User: This site on the GAF domain of human cGMP-specific 3',5'-cyclic phosphodiesterase mixes greasy side chains with charged ones and exposed backbone. How can a nanobody cover the hydrophobic surface while satisfying the polar groups?

Target: DVTALCHKIFLHIHGLISADRYSLFLVCEDSSNDKFLISRLFDVAEGSTLEEVSNNCIRLEWNKGIVGHVAALGEPLNIKDAYEDPRFNAEVDQITGYKTQSILCMPIKNHREEVVGVAQAINKKSGNGGTFTEKDEKDFAAYLAFCGIVL

Starting nanobody: EVQLVESGGGLVQPGGSLRLSCAASGFTFSSYAMSWVRQAPGKGLEWIGVIFDNGYTDYNPSLKSLVTISRDNSKNTLYLQMNSLRAEDTATYYCAREKPLSGFYLIGNFDIWGQGTTVTVSS

Backbone model:
Amino acid sequence: DVTALCHKIFLHIHGLISADRYSLFLVCEDSSNDKFLISRLFDVAEGSTLEEVSNNCIRLEWNKGIVGHVAALGEPLNIKDAYEDPRFNAEVDQITGYKTQSILCMPIKNHREEVVGVAQAINKKSGNGGTFTEKDEKDFAAYLAFCGIVL
Amino acid sequence: EVQLVESGGGLVQPGGSLRLSCAASGFTFSSYAMSWVRQAPGKGLEWIGVIFDNGYTDYNPSLKSLVTISRDNSKNTLYLQMNSLRAEDTATYYCAREKPLSGFYLIGNFDIWGQGTTVTVSS
């Protein structure tokens, strides 16, 4: 089950990167072979149940917002203050009532180096002024490389 | 004067099938993601599924095997095909328009609802 697999991925990422929220998106194609993203985890926090995760659904356009840009470029982004980044879409925060500050967002690539998903960690909990470190980047990248093999 | 009008409800026998329609007017139907939602008597709202403007569908996992959502953009009409109906599928069924945000949809964020059509599954 893809949802259950994604929840297991969240639990492992939570242990590696100390952040307030985590999201996981998968790459999909429409009938015209145009790419877009569908969430399997959206802004989940420590202690989230599988039922809570399975009720969230977001569709993102390719190359839009932080997640869409990471998907299209295939390169990670480590953003210190989301509201100062022109790619950030604040509308989600407005609807959810959550304020995004720091973002670590990385592509998930398969063995052929194709982007198959995007994972993001939001709001570093402590240390380094509330921003993600180079160690966070390395830990996240290593685990997401493994995720690309199993997705 | 944006409107969504559901039709096709009624009485159906257990095990039967039914196709609901939702006629849209007052907006560019082909540009919006659309959802079906139902409410059984005395219960809360239950999201059934969504069909995006690009035709991609996603469903409530508990209902996925029972329903199919489709759209005909030339007729500005959204459809819900229901099969193998059971007594617990008795509900008022609504179509709803997903509010588009800049470059994304947050599913369940509806800006327009229909009035609903009632389906009763009974012997």

Reply: Its CDR3 pairs with the backbone of target C57, R59 and E61 and reaches the helix carrying target E91 and I95, while CDR2 offers aspartates to target R40 and R59. All structures and outcomes here are computed, with no binding measured. Numbering is sequential along each chain, not an antibody scheme, and residues are the binder's unless assigned to the target.

User: Does binding survive L to I at position 106 intact?

Reply: Yes, it is predicted intact. L106 in CDR3 rests against target F42, I58 and I95. Isoleucine keeps the last two, and new CDR2 contacts may offset the loss. The starting design remains the template.

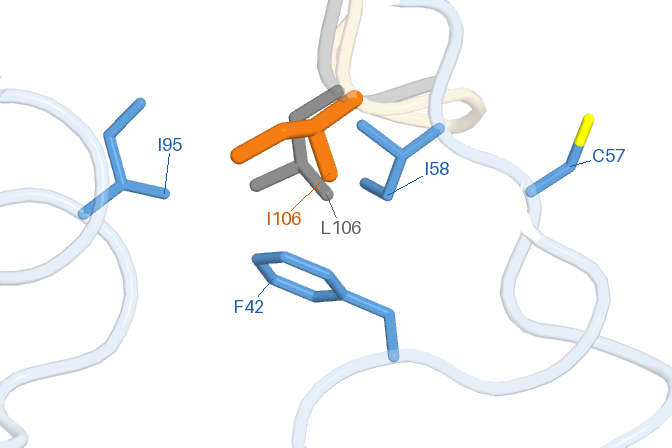
L to I at position 106, with the old side chain gray, the new one orange, and target F42, C57, I58 and I95 blue. Here and below, any dashes link polar atoms that lie close in one sampled model; the text goes by what most predictions agree on, which may be fewer bonds.

User: Can the variant with L to N at position 101 out-bind the template?

Reply: Yes, it is predicted to, and it becomes the template. Leucine touches target E91 and I95, whereas asparagine touches only the glutamate. F104 takes up target I95, suggesting that the leucine is dispensable.

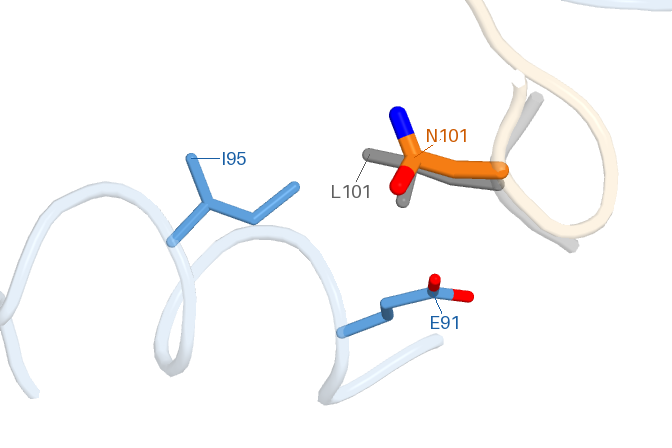
L to N at position 101, beside target E91 and I95.

User: What would you anticipate from G to Q at position 103?

Reply: A large decline in predicted binding. Glycine makes a backbone hydrogen bond with target E61, and the glutamine variant cannot be placed reliably. The loop probably needs glycine's small size or unusual backbone angles.

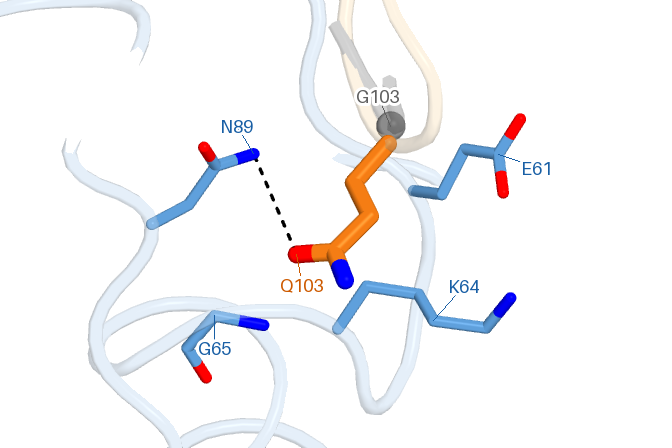
G to Q at position 103, with target E61, K64, G65 and N89.

User: Should I expect N to L at position 109 to leave binding intact, or change it?

Reply: Expect it intact. Asparagine only grazes target I95 and leucine settles against it, but D58 loses its salt bridge to target R40. With no net gain, N109 stays.

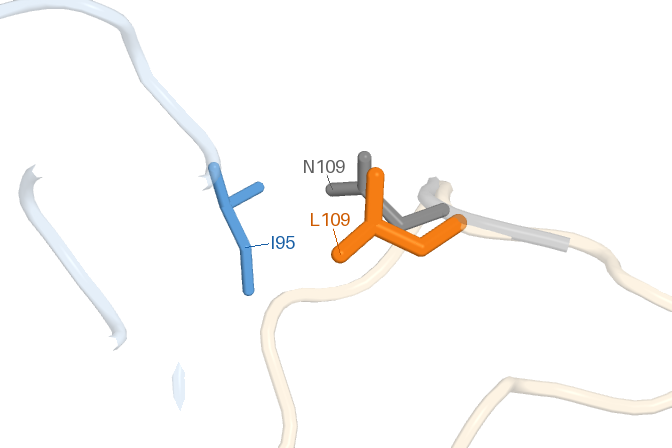
N to L at position 109, beside target I95.

User: Would N to G at position 101 likely compromise the binder's hold?

Reply: Unlikely; the hold is predicted to tighten, and G101 enters the template. Asparagine lies against target E91, which glycine hardly reaches, so contacts don't explain the gain. The progression from leucine through asparagine to glycine suggests that less bulk suits this part of the loop.

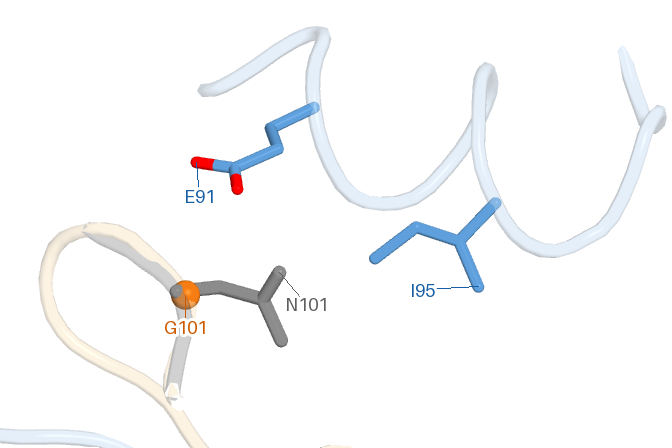
N to G at position 101, with target E91 and I95.

User: Is D to V at position 58 better, worse or a tie?

Reply: A predicted tie, so D58 stays. Valine keeps the contact with target C57 but gives up the salt bridge to target R40, and L106 leaves target F42. New framework contacts with target S48 and L50 may compensate.

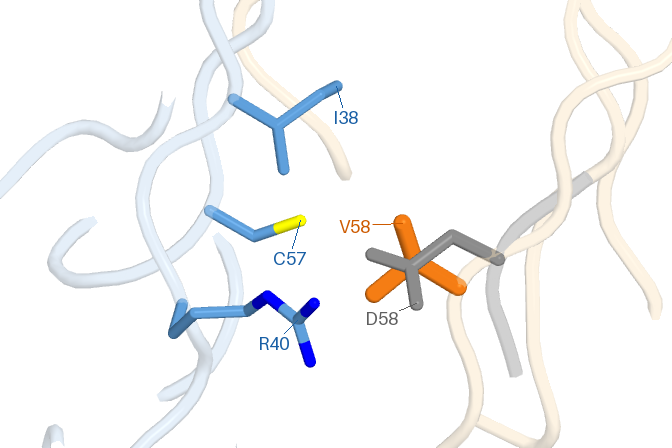
D to V at position 58, with target I38, R40 and C57.

User: Does binding survive Y to I at position 56 intact?

Reply: No, it is predicted to weaken sharply, with no dependable pose. This CDR2 tyrosine covers target C28, F36 and I38 and hydrogen-bonds to target R40. Isoleucine is hydrophobic too, but presumably lacks the reach, flat face and hydroxyl that suit this patch.

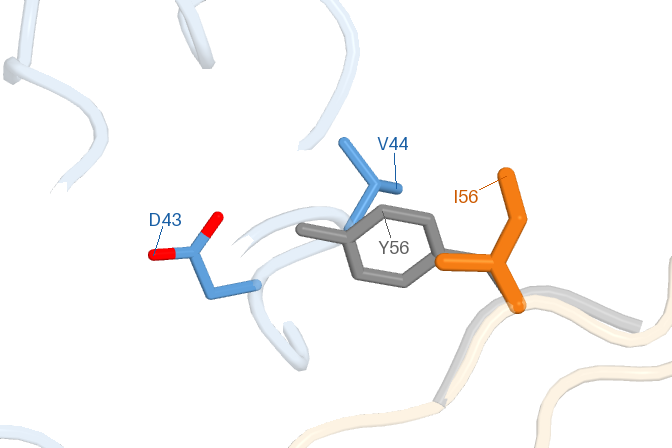
Y to I at position 56, with the old binder laid onto the new pose and target D43 and V44 drawn.

User: Can the variant with Y to W at position 105 out-bind the template?

Reply: Yes, by a slight predicted margin, and W105 is carried forward. Both residues pair with the backbone of target R59 and lie against that arginine, to which N54 now adds a hydrogen bond. The broader indole may give the arginine a better surface.

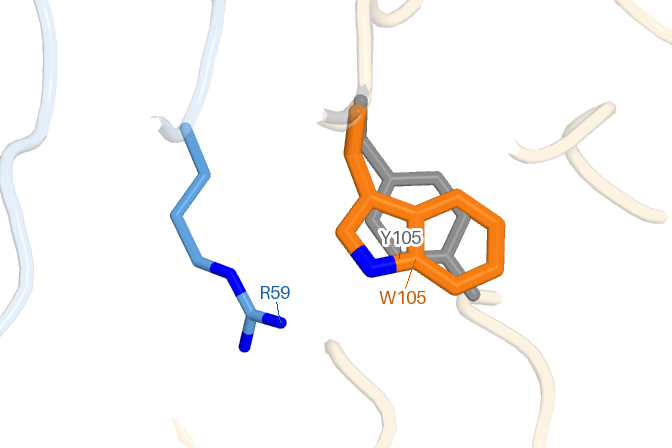
Y to W at position 105, beside target R59.

User: What would you anticipate from W to L at position 105?

Reply: A predicted decline. Leucine keeps the backbone bond to target R59 but loses the packing, and the hydrogen bonds from N54 and Y56 disappear despite new contacts at target R40. Tyrosine and tryptophan both pack here, which suggests that the arginine favors an aromatic face.

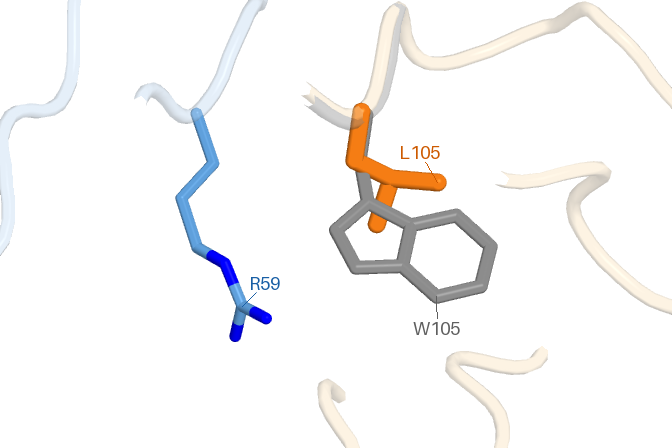
W to L at position 105, beside target R59.

User: Should I expect S to H at position 102 to change binding?

Reply: No, predicted binding is left intact, and S102 stays. The hydrogen bonds to target N89 and E91 come from this residue's backbone, so histidine keeps them. F104 gains target N89 while L106 slips from target I58 and I95.

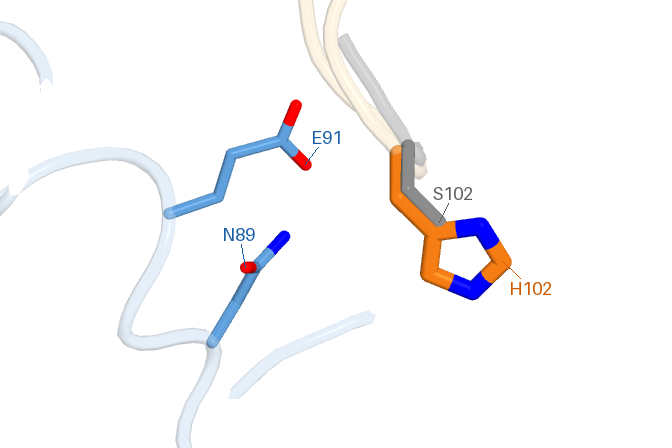
S to H at position 102, with target N89 and E91.

User: Would S to N at position 102 likely compromise the hold?

Reply: Unlikely; the modelled hold stays about the same, and the template is unchanged. Asparagine preserves the same backbone bonds to target N89 and E91, so the serine side chain probably contributes little.

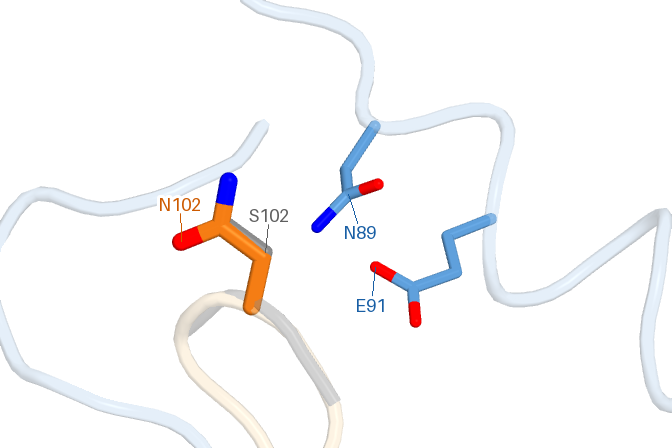
S to N at position 102, with target N89 and E91.

User: How would you tag P to S at position 100: better, worse or tie?

Reply: Worse, in the prediction. Either residue only brushes target E91, yet with serine F104 loses target L60 and Y56 loses target C28, even as other contacts form. Proline's rigid ring may help indirectly by shaping CDR3.

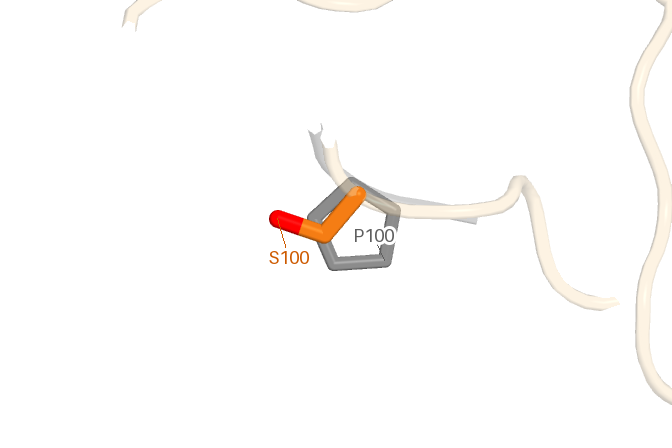
P to S at position 100, with no target residue close enough to draw.

User: Does binding survive S to R at position 102 intact?

Reply: No, it is predicted to weaken. The backbone bonds to target N89 and E91 persist, but arginine forms no salt bridge with that glutamate, and Y56 loses its hydrogen bond to target R40. Since histidine and asparagine are tolerated, length or full positive charge may be the trouble.

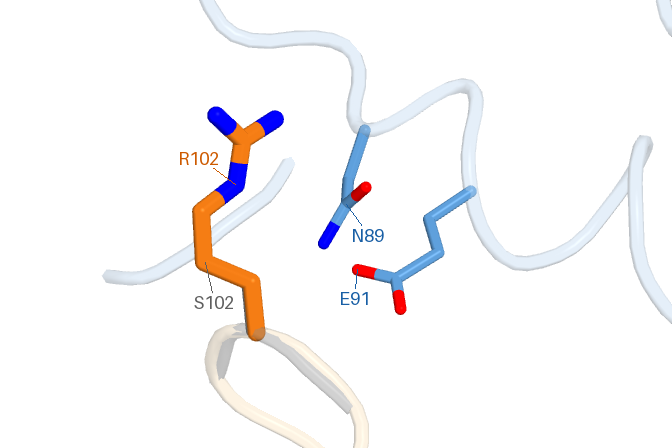
S to R at position 102, with target N89 and E91.

User: With G101 and W105 in place, can L to I at position 106 out-bind the template?

Reply: No, it is predicted to fall short. Isoleucine again misses target F42, and this time the losses include the D58 salt bridge and Y56's contact with target C28. An edit that is neutral in one template can be costly in another.

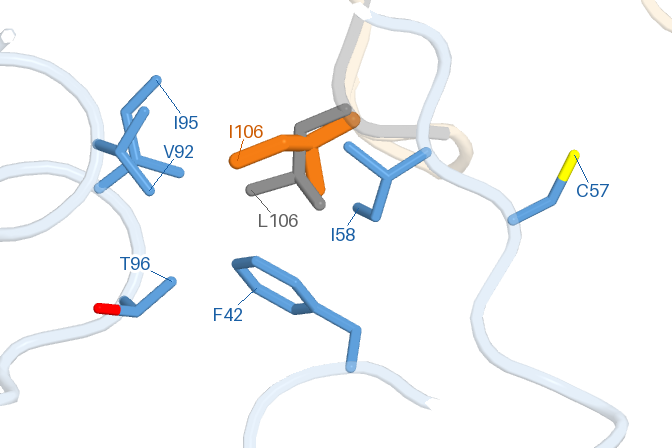
L to I at position 106, with target F42, C57, I58, V92, I95 and T96.

User: What would you anticipate from L to T at position 106?

Reply: A steep predicted decline, leaving the binder's placement uncertain. Leucine occupies a greasy patch formed by target F42, I58 and I95. Threonine is shorter and would probably bury a hydroxyl there without a partner.

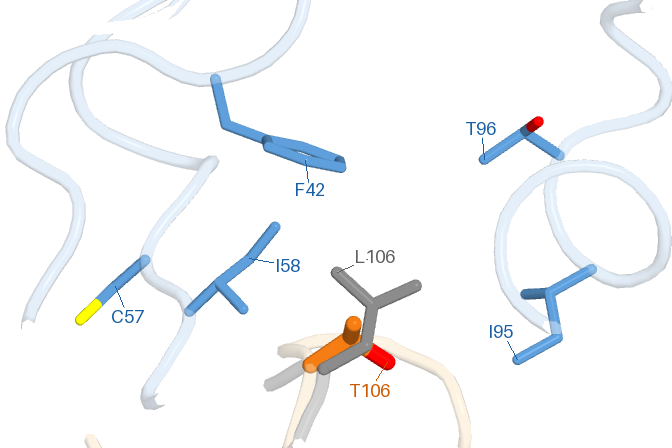
L to T at position 106, with target F42, C57, I58, I95 and T96.

User: Should I expect F to L at position 104 to leave binding intact, or change it?

Reply: Expect a change, much for the worse, with no trustworthy pose. The phenyl ring spans target I58 and L60 on the strand and target E91, V92 and I95 on the helix. Leucine is probably too small to bridge them.

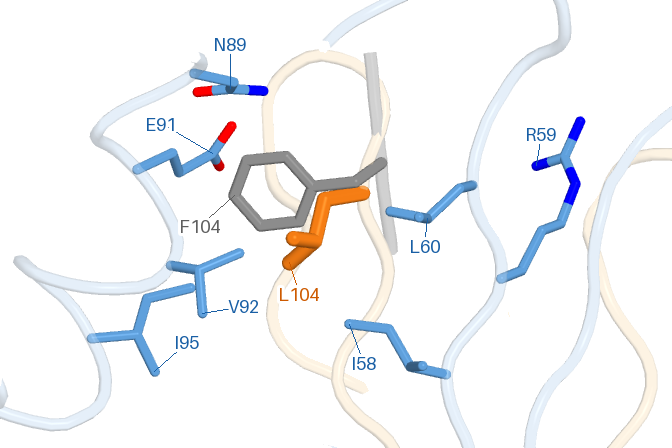
F to L at position 104, with target residues including I58, L60, E91, V92 and I95.

User: Would N to K at position 54 likely compromise the hold?

Reply: Yes, the predicted hold loosens. Lysine still touches target D30, and gains a salt bridge to target D34 and a backbone hydrogen bond to target S31. However, the hydrogen bond to target R59 goes, as does D58's contact with target C57. A salt bridge exposed to water may be too little compensation.

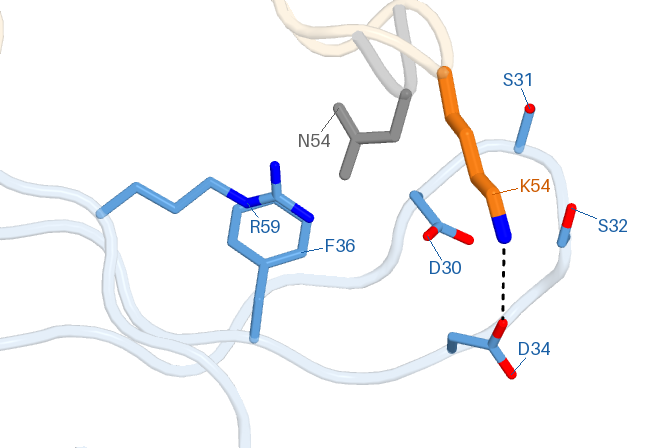
N to K at position 54, with target D30, S31, S32, D34, F36 and R59.

User: Which design comes out best, and what does this target want?

Reply: The best carries L to G at position 101 and Y to W at position 105. It is predicted to bind far better than the start, with moderate confidence in the modelled interface.

Final nanobody: EVQLVESGGGLVQPGGSLRLSCAASGFTFSSYAMSWVRQAPGKGLEWIGVIFDNGYTDYNPSLKSLVTISRDNSKNTLYLQMNSLRAEDTATYYCAREKPGSGFWLIGNFDIWGQGTTVTVSS

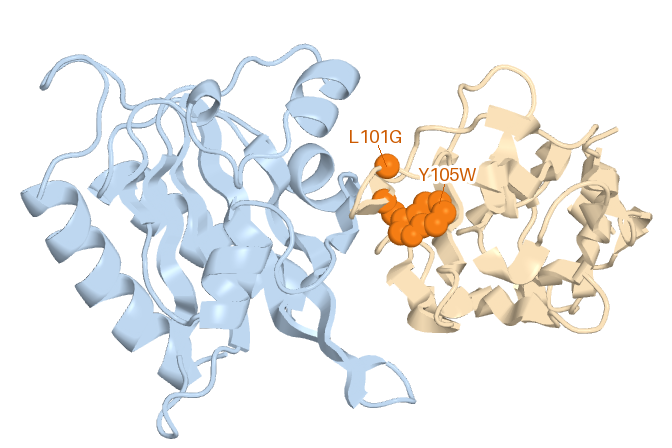
The final complex, with the target pale blue, the binder pale orange and side chains that differ from the start as orange spheres.

The predictions favor well-fitted hydrophobic anchors: F104 between the target's strand and helix, L106 reaching target F42, and Y56 across target C28, F36 and I38. Position 105 does best with an aromatic ring against target R59, while G103, W105 and I107 pair with the target's backbone.

Around these anchors, the predictions favor proline at 100, glycine at 101 and 103, and asparagine over lysine at 54. Positions 58 and 109 tolerate the hydrophobic replacements tried, and 102 accepts serine, histidine or asparagine but fares worse with arginine. Above all, the predictions argue against trading the rings at 56 and 104 for aliphatic side chains, putting a small polar residue at 106, or adding bulk at 103.